The target is the DNA repair protein RadC from Lentisphaera, possibly a single domain of it.

Target sequence: MIEFETLNVEQGVRYTNDNLDLYKTILVSFYEDYKDAFIKLTQLSNNDLESCHILAHSLKGTTAIIGSEQLPPLFYAIETAAKENSTELATCIEAVKEPFSAMINELKAKGFSE

Starting antibody Fv, numbered sequentially along each chain: VH: EVQLLESGGRLVQPGGSLTLSCAASGFTNNIFGMSWLRQAPGKGLEWVSGIRLVLGETYYAASVKGRFTISRDNSKNTLYLQMNSLTADDTAVYYCAKGFDRTLNGWYLAYWGQGTLVTVSS VL: DIQMTQSPSTLSASVGDRVNITCRASQSIDKSLAWYQQKPGKAPKFLMYKASKLHTGVPSRFSGSGSGTEFTLTISSLQPDDFATYYCQHDYHDIVTFGQGTKVEIK

Predicted complex (target, then binder):
């Protein structure tokens, strides 16, 4: 049984109908696709709010799928702020920085970066 | 082995309603999206509707929004398409499809059924 | 919605020919593109994803390239089994759109 500080693994595996091998494959895919997502989100917040909104929406859904409990609400706040062109957008993005980095670093440390 | 089987296609009068079913087997997860697609005789592929299984989010092509409803029954591993206010433009073979294992955000449709024919005609 | 435009609409080719099919998106979709093959009376067959990654069991004569707005499917040496209609499809955002198709016919 794999254990994470940043992910509810039991919930994530439950979404796969208890298929642990598939869950591990999904973790690798998430790391590959989203390891640099915070940098991209920050850049889009300055240059392309529509794409910022869309990336935040994707991160809300995908972090929920892998079992994050912290991150989906934070990406929801970013999604909403970007969609509404809110002055709070930069604050919402800053709030996700450390929790997201912690999860990405844990994925790497536990061998899901390959 | 993943298998998808559509059913329920038939002749329907304009303005009528119809529910399509897609029985799925060989899947071991609820993560990846499922879709309905259609192909009118002699025409190209058109995506109709999709559902993301984890949060239950549903999506519709503009041509069917407000008239069609996608839903699922996880206990029976079955996908549904409720079609209302049908017109001749809805005549097509309808396919059920399921997303590829690595499509967390995408609709890469790796598994397809054989299709079921819906004809809307007086 | 993102529009997908394929060219050519129809292509005549002989066995052994190198075939290129182009797909253009109305806005950047990065590499969020799939290719499908469909023969008459059959459901589409998934060929590749993320513009260039071959699906399991697809012959190596198929390859894909592109990013942003322009994408190409290449068949390096056309085989009899490859006469079919080919579709590109984006999976960017929440709405899916297919190209209109490219029919590859025997010359």

All structures and binding changes here are a computational model's predictions, not measurements.

Following VH E57→D and VL D30→R, the antibody is predicted to bind about as strongly as before. VL R30 forms a salt bridge with target D36 but also sits near the like charge of target K35, so the two effects may cancel. VH D57 rests against target H57, which the glutamate only grazed. The pose shifts, trading some contacts for others, and the starting design remains the parent.

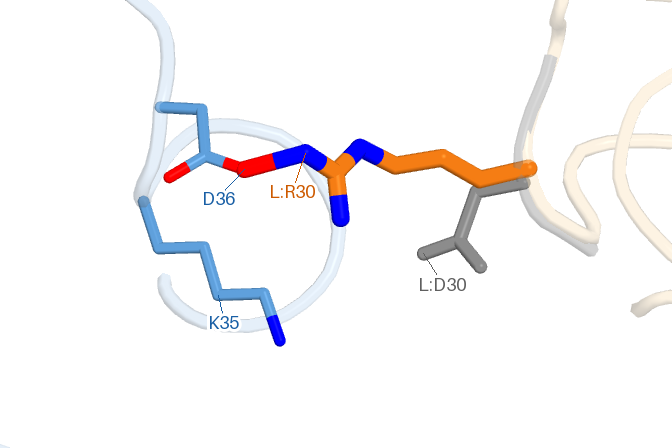
VL D30→R beside target K35 and D36, with the old binder laid onto the new pose, the old side chain gray, the new one orange and target residues blue. In every panel, a dashed line is a polar contact in that particular model; the text follows the consensus of the predictions, so the two can differ.

VH L104→F with VL H93→L: a better binder, by prediction. In CDR-H3, the leucine lay against target I26, F30 and T62, and the larger ring also reaches S29, I65 and I66 on this mostly nonpolar patch. In CDR-L3, the histidine touched target I54, while the leucine spans H53, I54 and H57. Elsewhere, VH E57 gains a salt bridge to target K60 and VL Y92 a hydrogen bond to target E50, though VL K53 loses its bridge to target E32. Broader packing plausibly helps, but neither replacement can be credited alone. Both enter the parent.

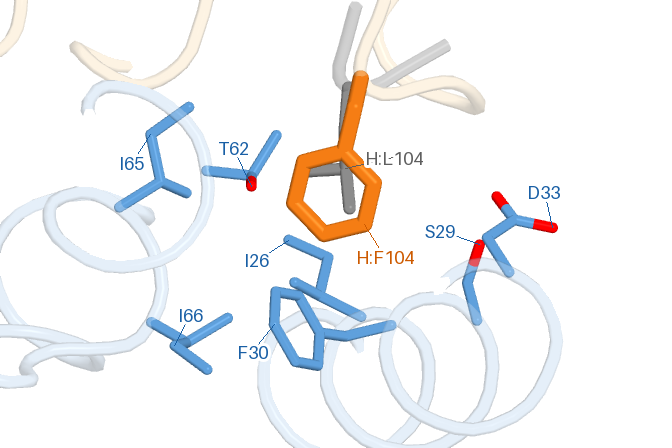
VH L104→F among target I26, S29, F30, D33, T62, I65 and I66.

One would expect the mutant with VH L55→A and VL L93→F to bind more weakly than the parent. VH A55 gives up the leucine's contact with target A64 and only brushes G61. VL F93 leaves target H53, I54 and H57 for L44 and L55. The antibody moves, breaking the backbone hydrogen bond between VH N30 and target Y15, as well as the new links to target K60 and E50. The alanine may be too small, the ring too bulky, or both, and the parent keeps its leucines.

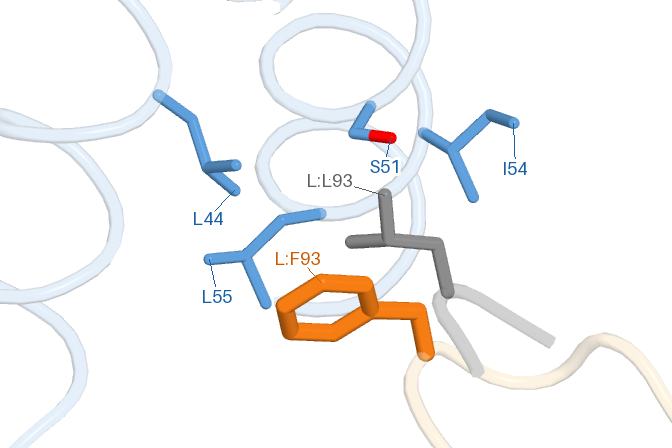
VL L93→F with target L44, S51, I54 and L55, the old binder laid onto the new pose.

For VH R102→N, the predicted change in binding is an increase. Neither side chain makes a lasting contact with the target. Elsewhere, VL Q27 gains a hydrogen bond to target E50 and VH F104 loses touch with target I66. The contacts do not really explain the gain, which might come from the shape or charge of CDR-H3. The replacement is carried forward.

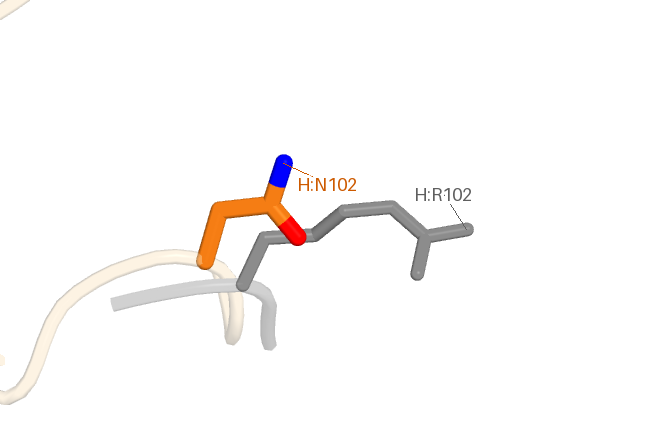
VH R102→N, with no target residue near enough to draw.

In the modelled complex, the mutant carrying VH F32→M and VL D94→E binds less favorably than the parent. VH position 32 is out of steady contact both before and after. VL D94 packed against target H57 and hydrogen-bonded to it, whereas the longer glutamate bonds to target Y34 and S58. The pose changes, costing VH N30 its bond to target Y15 and VH I31 its contact with target I65. Keeping a charge evidently does not guarantee keeping a partner. The parent stays.

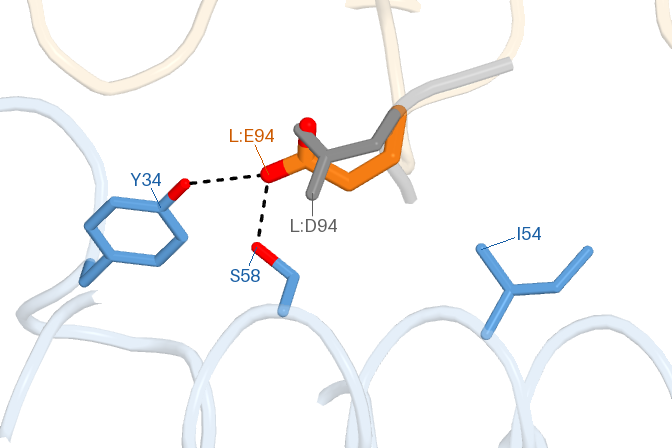
VL D94→E near target Y34, I54 and S58, the old binder laid onto the new pose.

Scoring VH V54→T with VL Y92→D suggests much poorer binding. The model cannot place this mutant with confidence, so only the old contacts can guide us. VH V54 sat against target Y15, A64 and I65, where threonine would put a hydroxyl on a nonpolar surface. VL Y92 packed on target E50 and I54 and hydrogen-bonded to E50, which an aspartate might repel. Either could be responsible, and neither is kept.

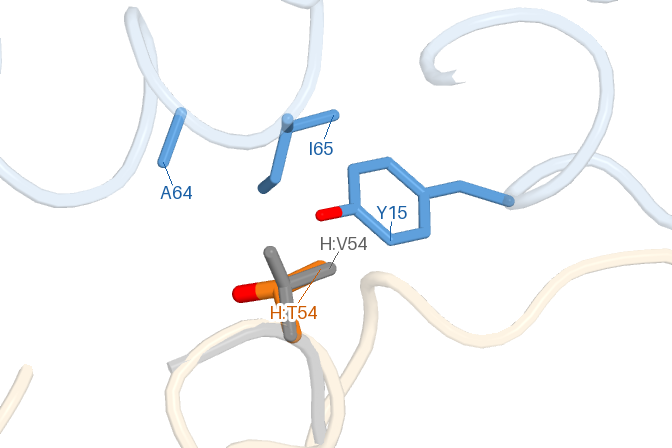
VH V54→T laid onto the parent's pose, with target Y15, A64 and I65.

After VH N30→G and VH F104→L, the antibody is expected to bind more weakly. VH N30 made a backbone-to-backbone hydrogen bond with target Y15, which the glycine hardly reaches. Glycine has the same backbone groups, but its flexibility may let CDR-H1 drift. VH L104 retains target I26, F30, T62 and I65 and lets go of S29, while the VL contacts with target E50 also thin out. This pair cannot tell us which replacement costs more, and the parent is unchanged.

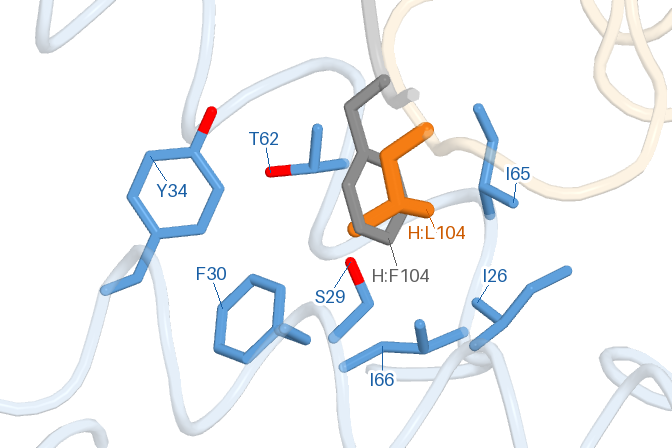
VH F104→L among target I26, S29, F30, Y34, T62, I65 and I66.

VH L55→I: a far worse binder in the prediction. The leucine lay against target K60 and A64, but its isomer finds no stable contact. Nearby, VH V54 loses target A64 and VH Y59 loses target H57. Isoleucine is similarly hydrophobic but branches closer to the backbone, so shape probably matters at this spot in CDR-H2. The leucine stays.

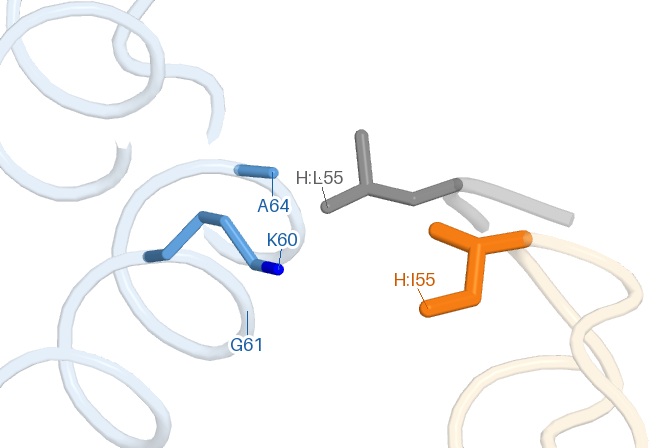
VH L55→I beside target K60, G61 and A64.

With VH V54→N and VL D94→N, one would expect much weaker binding than the parent's. VH N54 exchanges the valine's packing on target Y15, A64 and I65 for a hydrogen bond to the Y15 backbone. VL N94 bonds to target S58 instead of H57. The pose slips, and VH N29 and N30 lose their hold on target T16 and Y15. The new hydrogen bonds apparently do not repay what is lost, so the mutant is set aside.

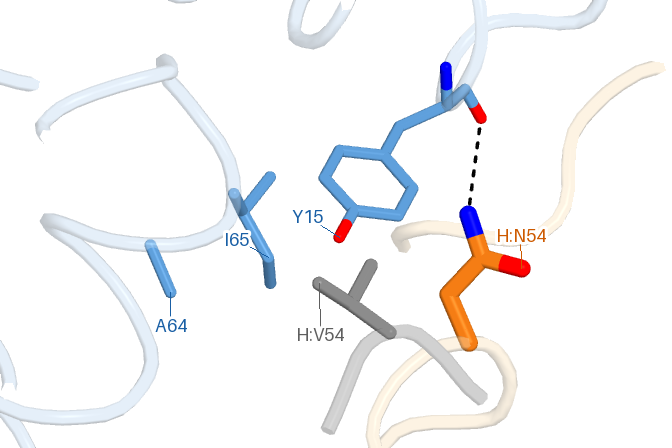
VH V54→N with target Y15, A64 and I65.

The computed effect of VH E57→D with VH Y59→F is a large decrease in binding. The shorter aspartate loses the salt bridge to target K60, while VH F59 still packs on target H57 and adds S58. The antibody shifts, and CDR-H1 loses contacts with target T16 and Y15. VH E57→D was tolerated in the first mutant, whose parent had no such bridge to lose. That may explain the difference, although the missing tyrosine hydroxyl could also matter. Neither replacement is adopted.

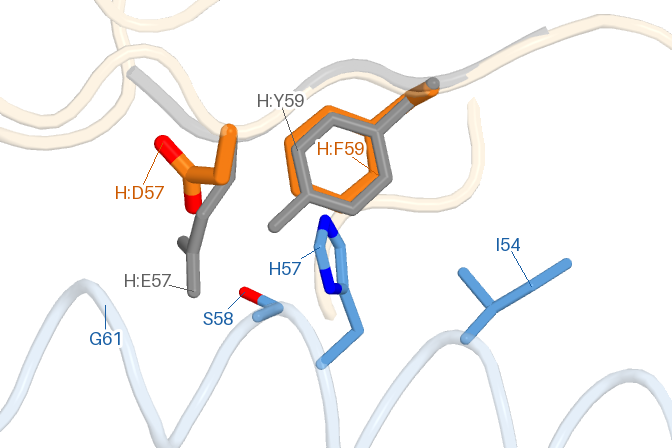
VH Y59→F and VH E57→D with target I54, H57, S58 and G61, the old binder laid onto the new pose.

In the model, the mutant with VH T103→I and VH N105→Q binds more favorably than the parent. VH position 103 has no regular partner on the target with either residue. VH N105 had none in this parent either, but the longer glutamine hydrogen-bonds to target Y34 and packs against Y34 and T62. Added reach is the visible explanation, though the isoleucine could contribute through the loop's shape. This mutant becomes the parent.

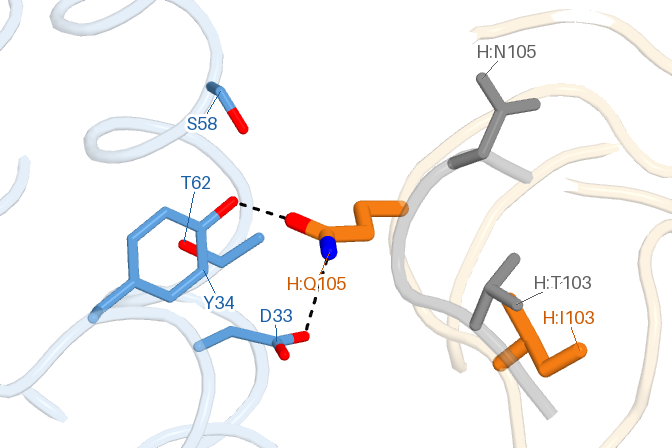
VH N105→Q and VH T103→I near target D33, Y34, S58 and T62.

Scoring VH F104→L with VH L109→F suggests better binding. VH L104 keeps target I26, F30 and I65 but releases S29 and T62, and VH position 109 makes no steady target contact before or after. VH N29 gains target L22, while VH Q105 gains target S58 and loses its hydrogen bond to Y34. These exchanges do not clearly account for the improvement, and VH F109 may act by supporting the loop. The ring at VH 104 is evidently dispensable here, which cautions against blaming its removal for the earlier loss alongside VH N30→G. Both replacements are kept.

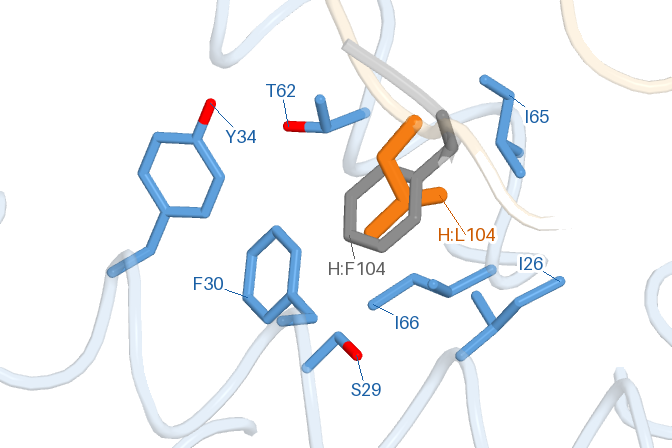
VH F104→L with target I26, S29, F30, Y34, T62, I65 and I66.

Following VL D94→L, predicted binding is much weaker. Leucine cannot make the aspartate's hydrogen bond to target H57 and settles against S58. The antibody moves, and CDR-H1 loses contacts with target Y15, T16 and L22. Glutamate and asparagine also left H57 as the pose shifted, but this mutant isolates the position. Both the length and the charge of aspartate seem to matter, and the parent retains it.

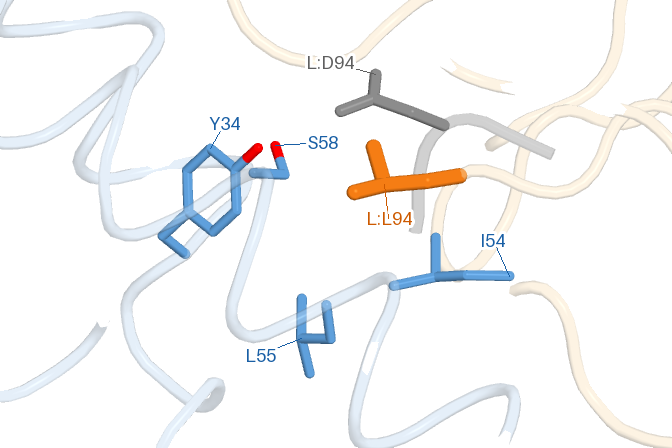
VL D94→L near target Y34, I54, L55 and S58, the old binder laid onto the new pose.

VL S32→Y: a much worse binder, as modelled. The serine had no lasting target contact, whereas the tyrosine packs against target D33 and hydrogen-bonds to it. However, the pose changes, separating VH N30, V54 and L55 from target Y15, A64 and K60, respectively. The bulky ring probably makes its new contact at the expense of the established fit. The serine remains.

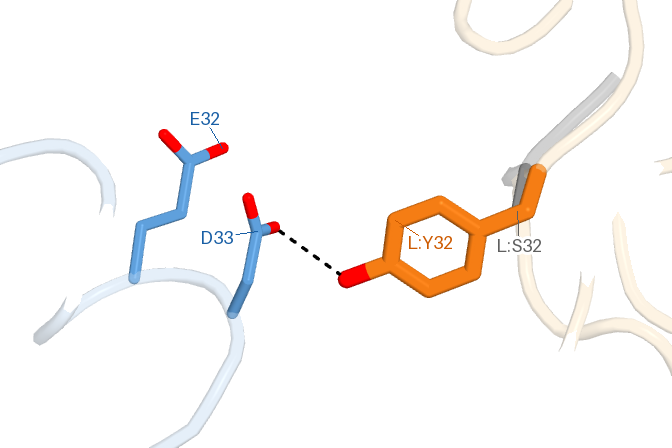
VL S32→Y beside target E32 and D33, the old binder laid onto the new pose.

One would expect the mutant with VH N30→S and VL I95→S to bind far more weakly than the parent. VH S30 loses the backbone bond to target Y15, and VL position 95 stays out of steady contact. The antibody again sits differently, with VH V54 leaving target A64 and I65. The lost bond could be either a cause or a consequence of that movement. Neither serine is carried forward.

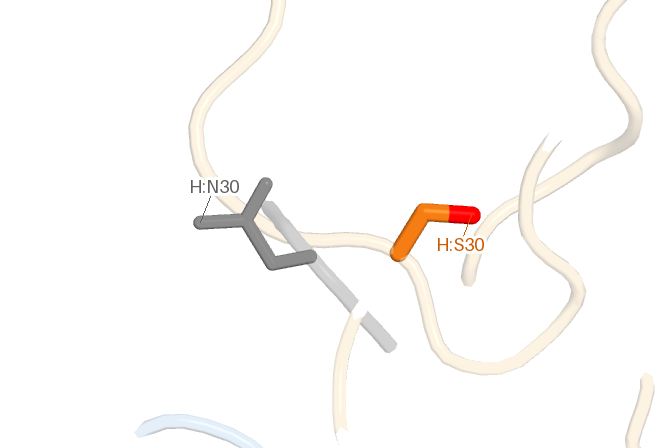
VH N30→S, the old binder laid onto the new pose, with no target residue near enough to draw.

For VL I95→S alone, the predicted change is a large drop in binding. Neither residue has a steady target partner, yet the pose shifts and CDR-H1 loses contacts with target Y15, T16 and L22. The isoleucine may brace CDR-L3 or the pairing of VH and VL. Because this replacement is so costly by itself, the previous result cannot be pinned on VH N30→S. The parent stands.

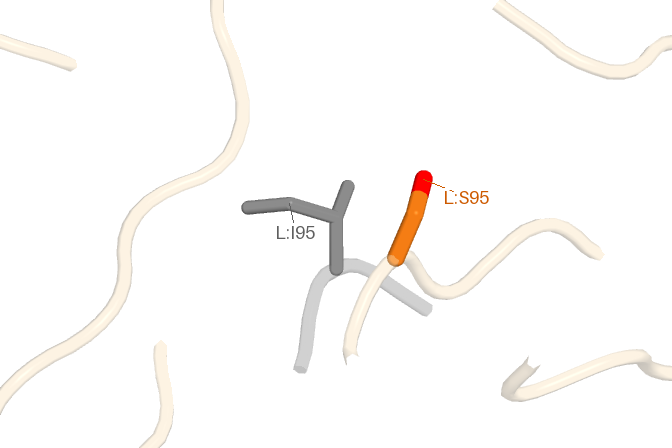
VL I95→S, the old binder laid onto the new pose, with no target residue near enough to draw.

The best design overall is this last parent, which has a confidently modelled interface and is predicted to bind far better than the start. It carries VH R102→N, T103→I, N105→Q and L109→F and VL H93→L, with VH 104 back at its original leucine.

Final sequence: VH: EVQLLESGGRLVQPGGSLTLSCAASGFTNNIFGMSWLRQAPGKGLEWVSGIRLVLGETYYAASVKGRFTISRDNSKNTLYLQMNSLTADDTAVYYCAKGFDNILQGWYFAYWGQGTLVTVSS VL: DIQMTQSPSTLSASVGDRVNITCRASQSIDKSLAWYQQKPGKAPKFLMYKASKLHTGVPSRFSGSGSGTEFTLTISSLQPDDFATYYCQHDYLDIVTFGQGTKVEIK

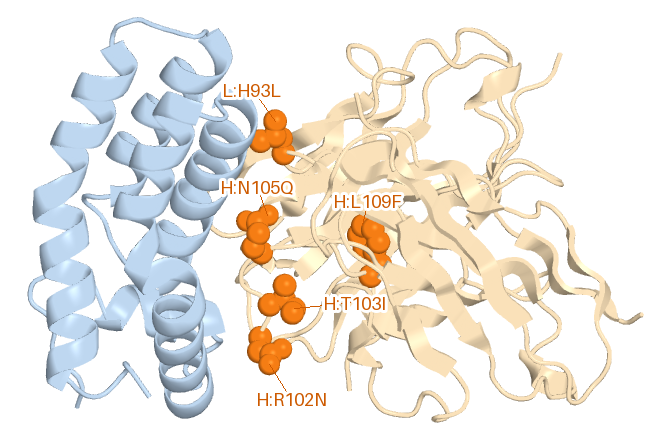
The whole final complex, with the target pale blue, the binder pale orange and side chains that differ from the start as orange spheres.

The predictions favor nonpolar side chains of fitting shape over the target's helices: leucine or phenylalanine at VH 104 against target I26, F30 and I65, valine at VH 54 against target Y15, A64 and I65, leucine at VH 55 against target K60 and A64, and leucine at VL 93 against target H53, I54 and H57. VH N29 and I31 add packing around target T16.

Among polar contacts, the favored designs keep the VH N30 backbone bonded to target Y15, VH E57 paired with target K60, VL D94 with target H57, and VL Y92 and Q27 with target E50, while VH Y59 rests on target H57 and VH Q105 on target S58. The evidence is firmest for VH L55 and VL D94, where replacements were tested singly.

Away from direct contact, the predictions favor asparagine over arginine at VH 102, isoleucine over serine at VL 95, and serine over tyrosine at VL 32. They argue against polar residues at VH 54, though those were tried only in pairs, and against assuming that a similar side chain is a safe swap. Above all, they disfavor new contacts that come with a shifted pose and pull CDR-H1 off target Y15.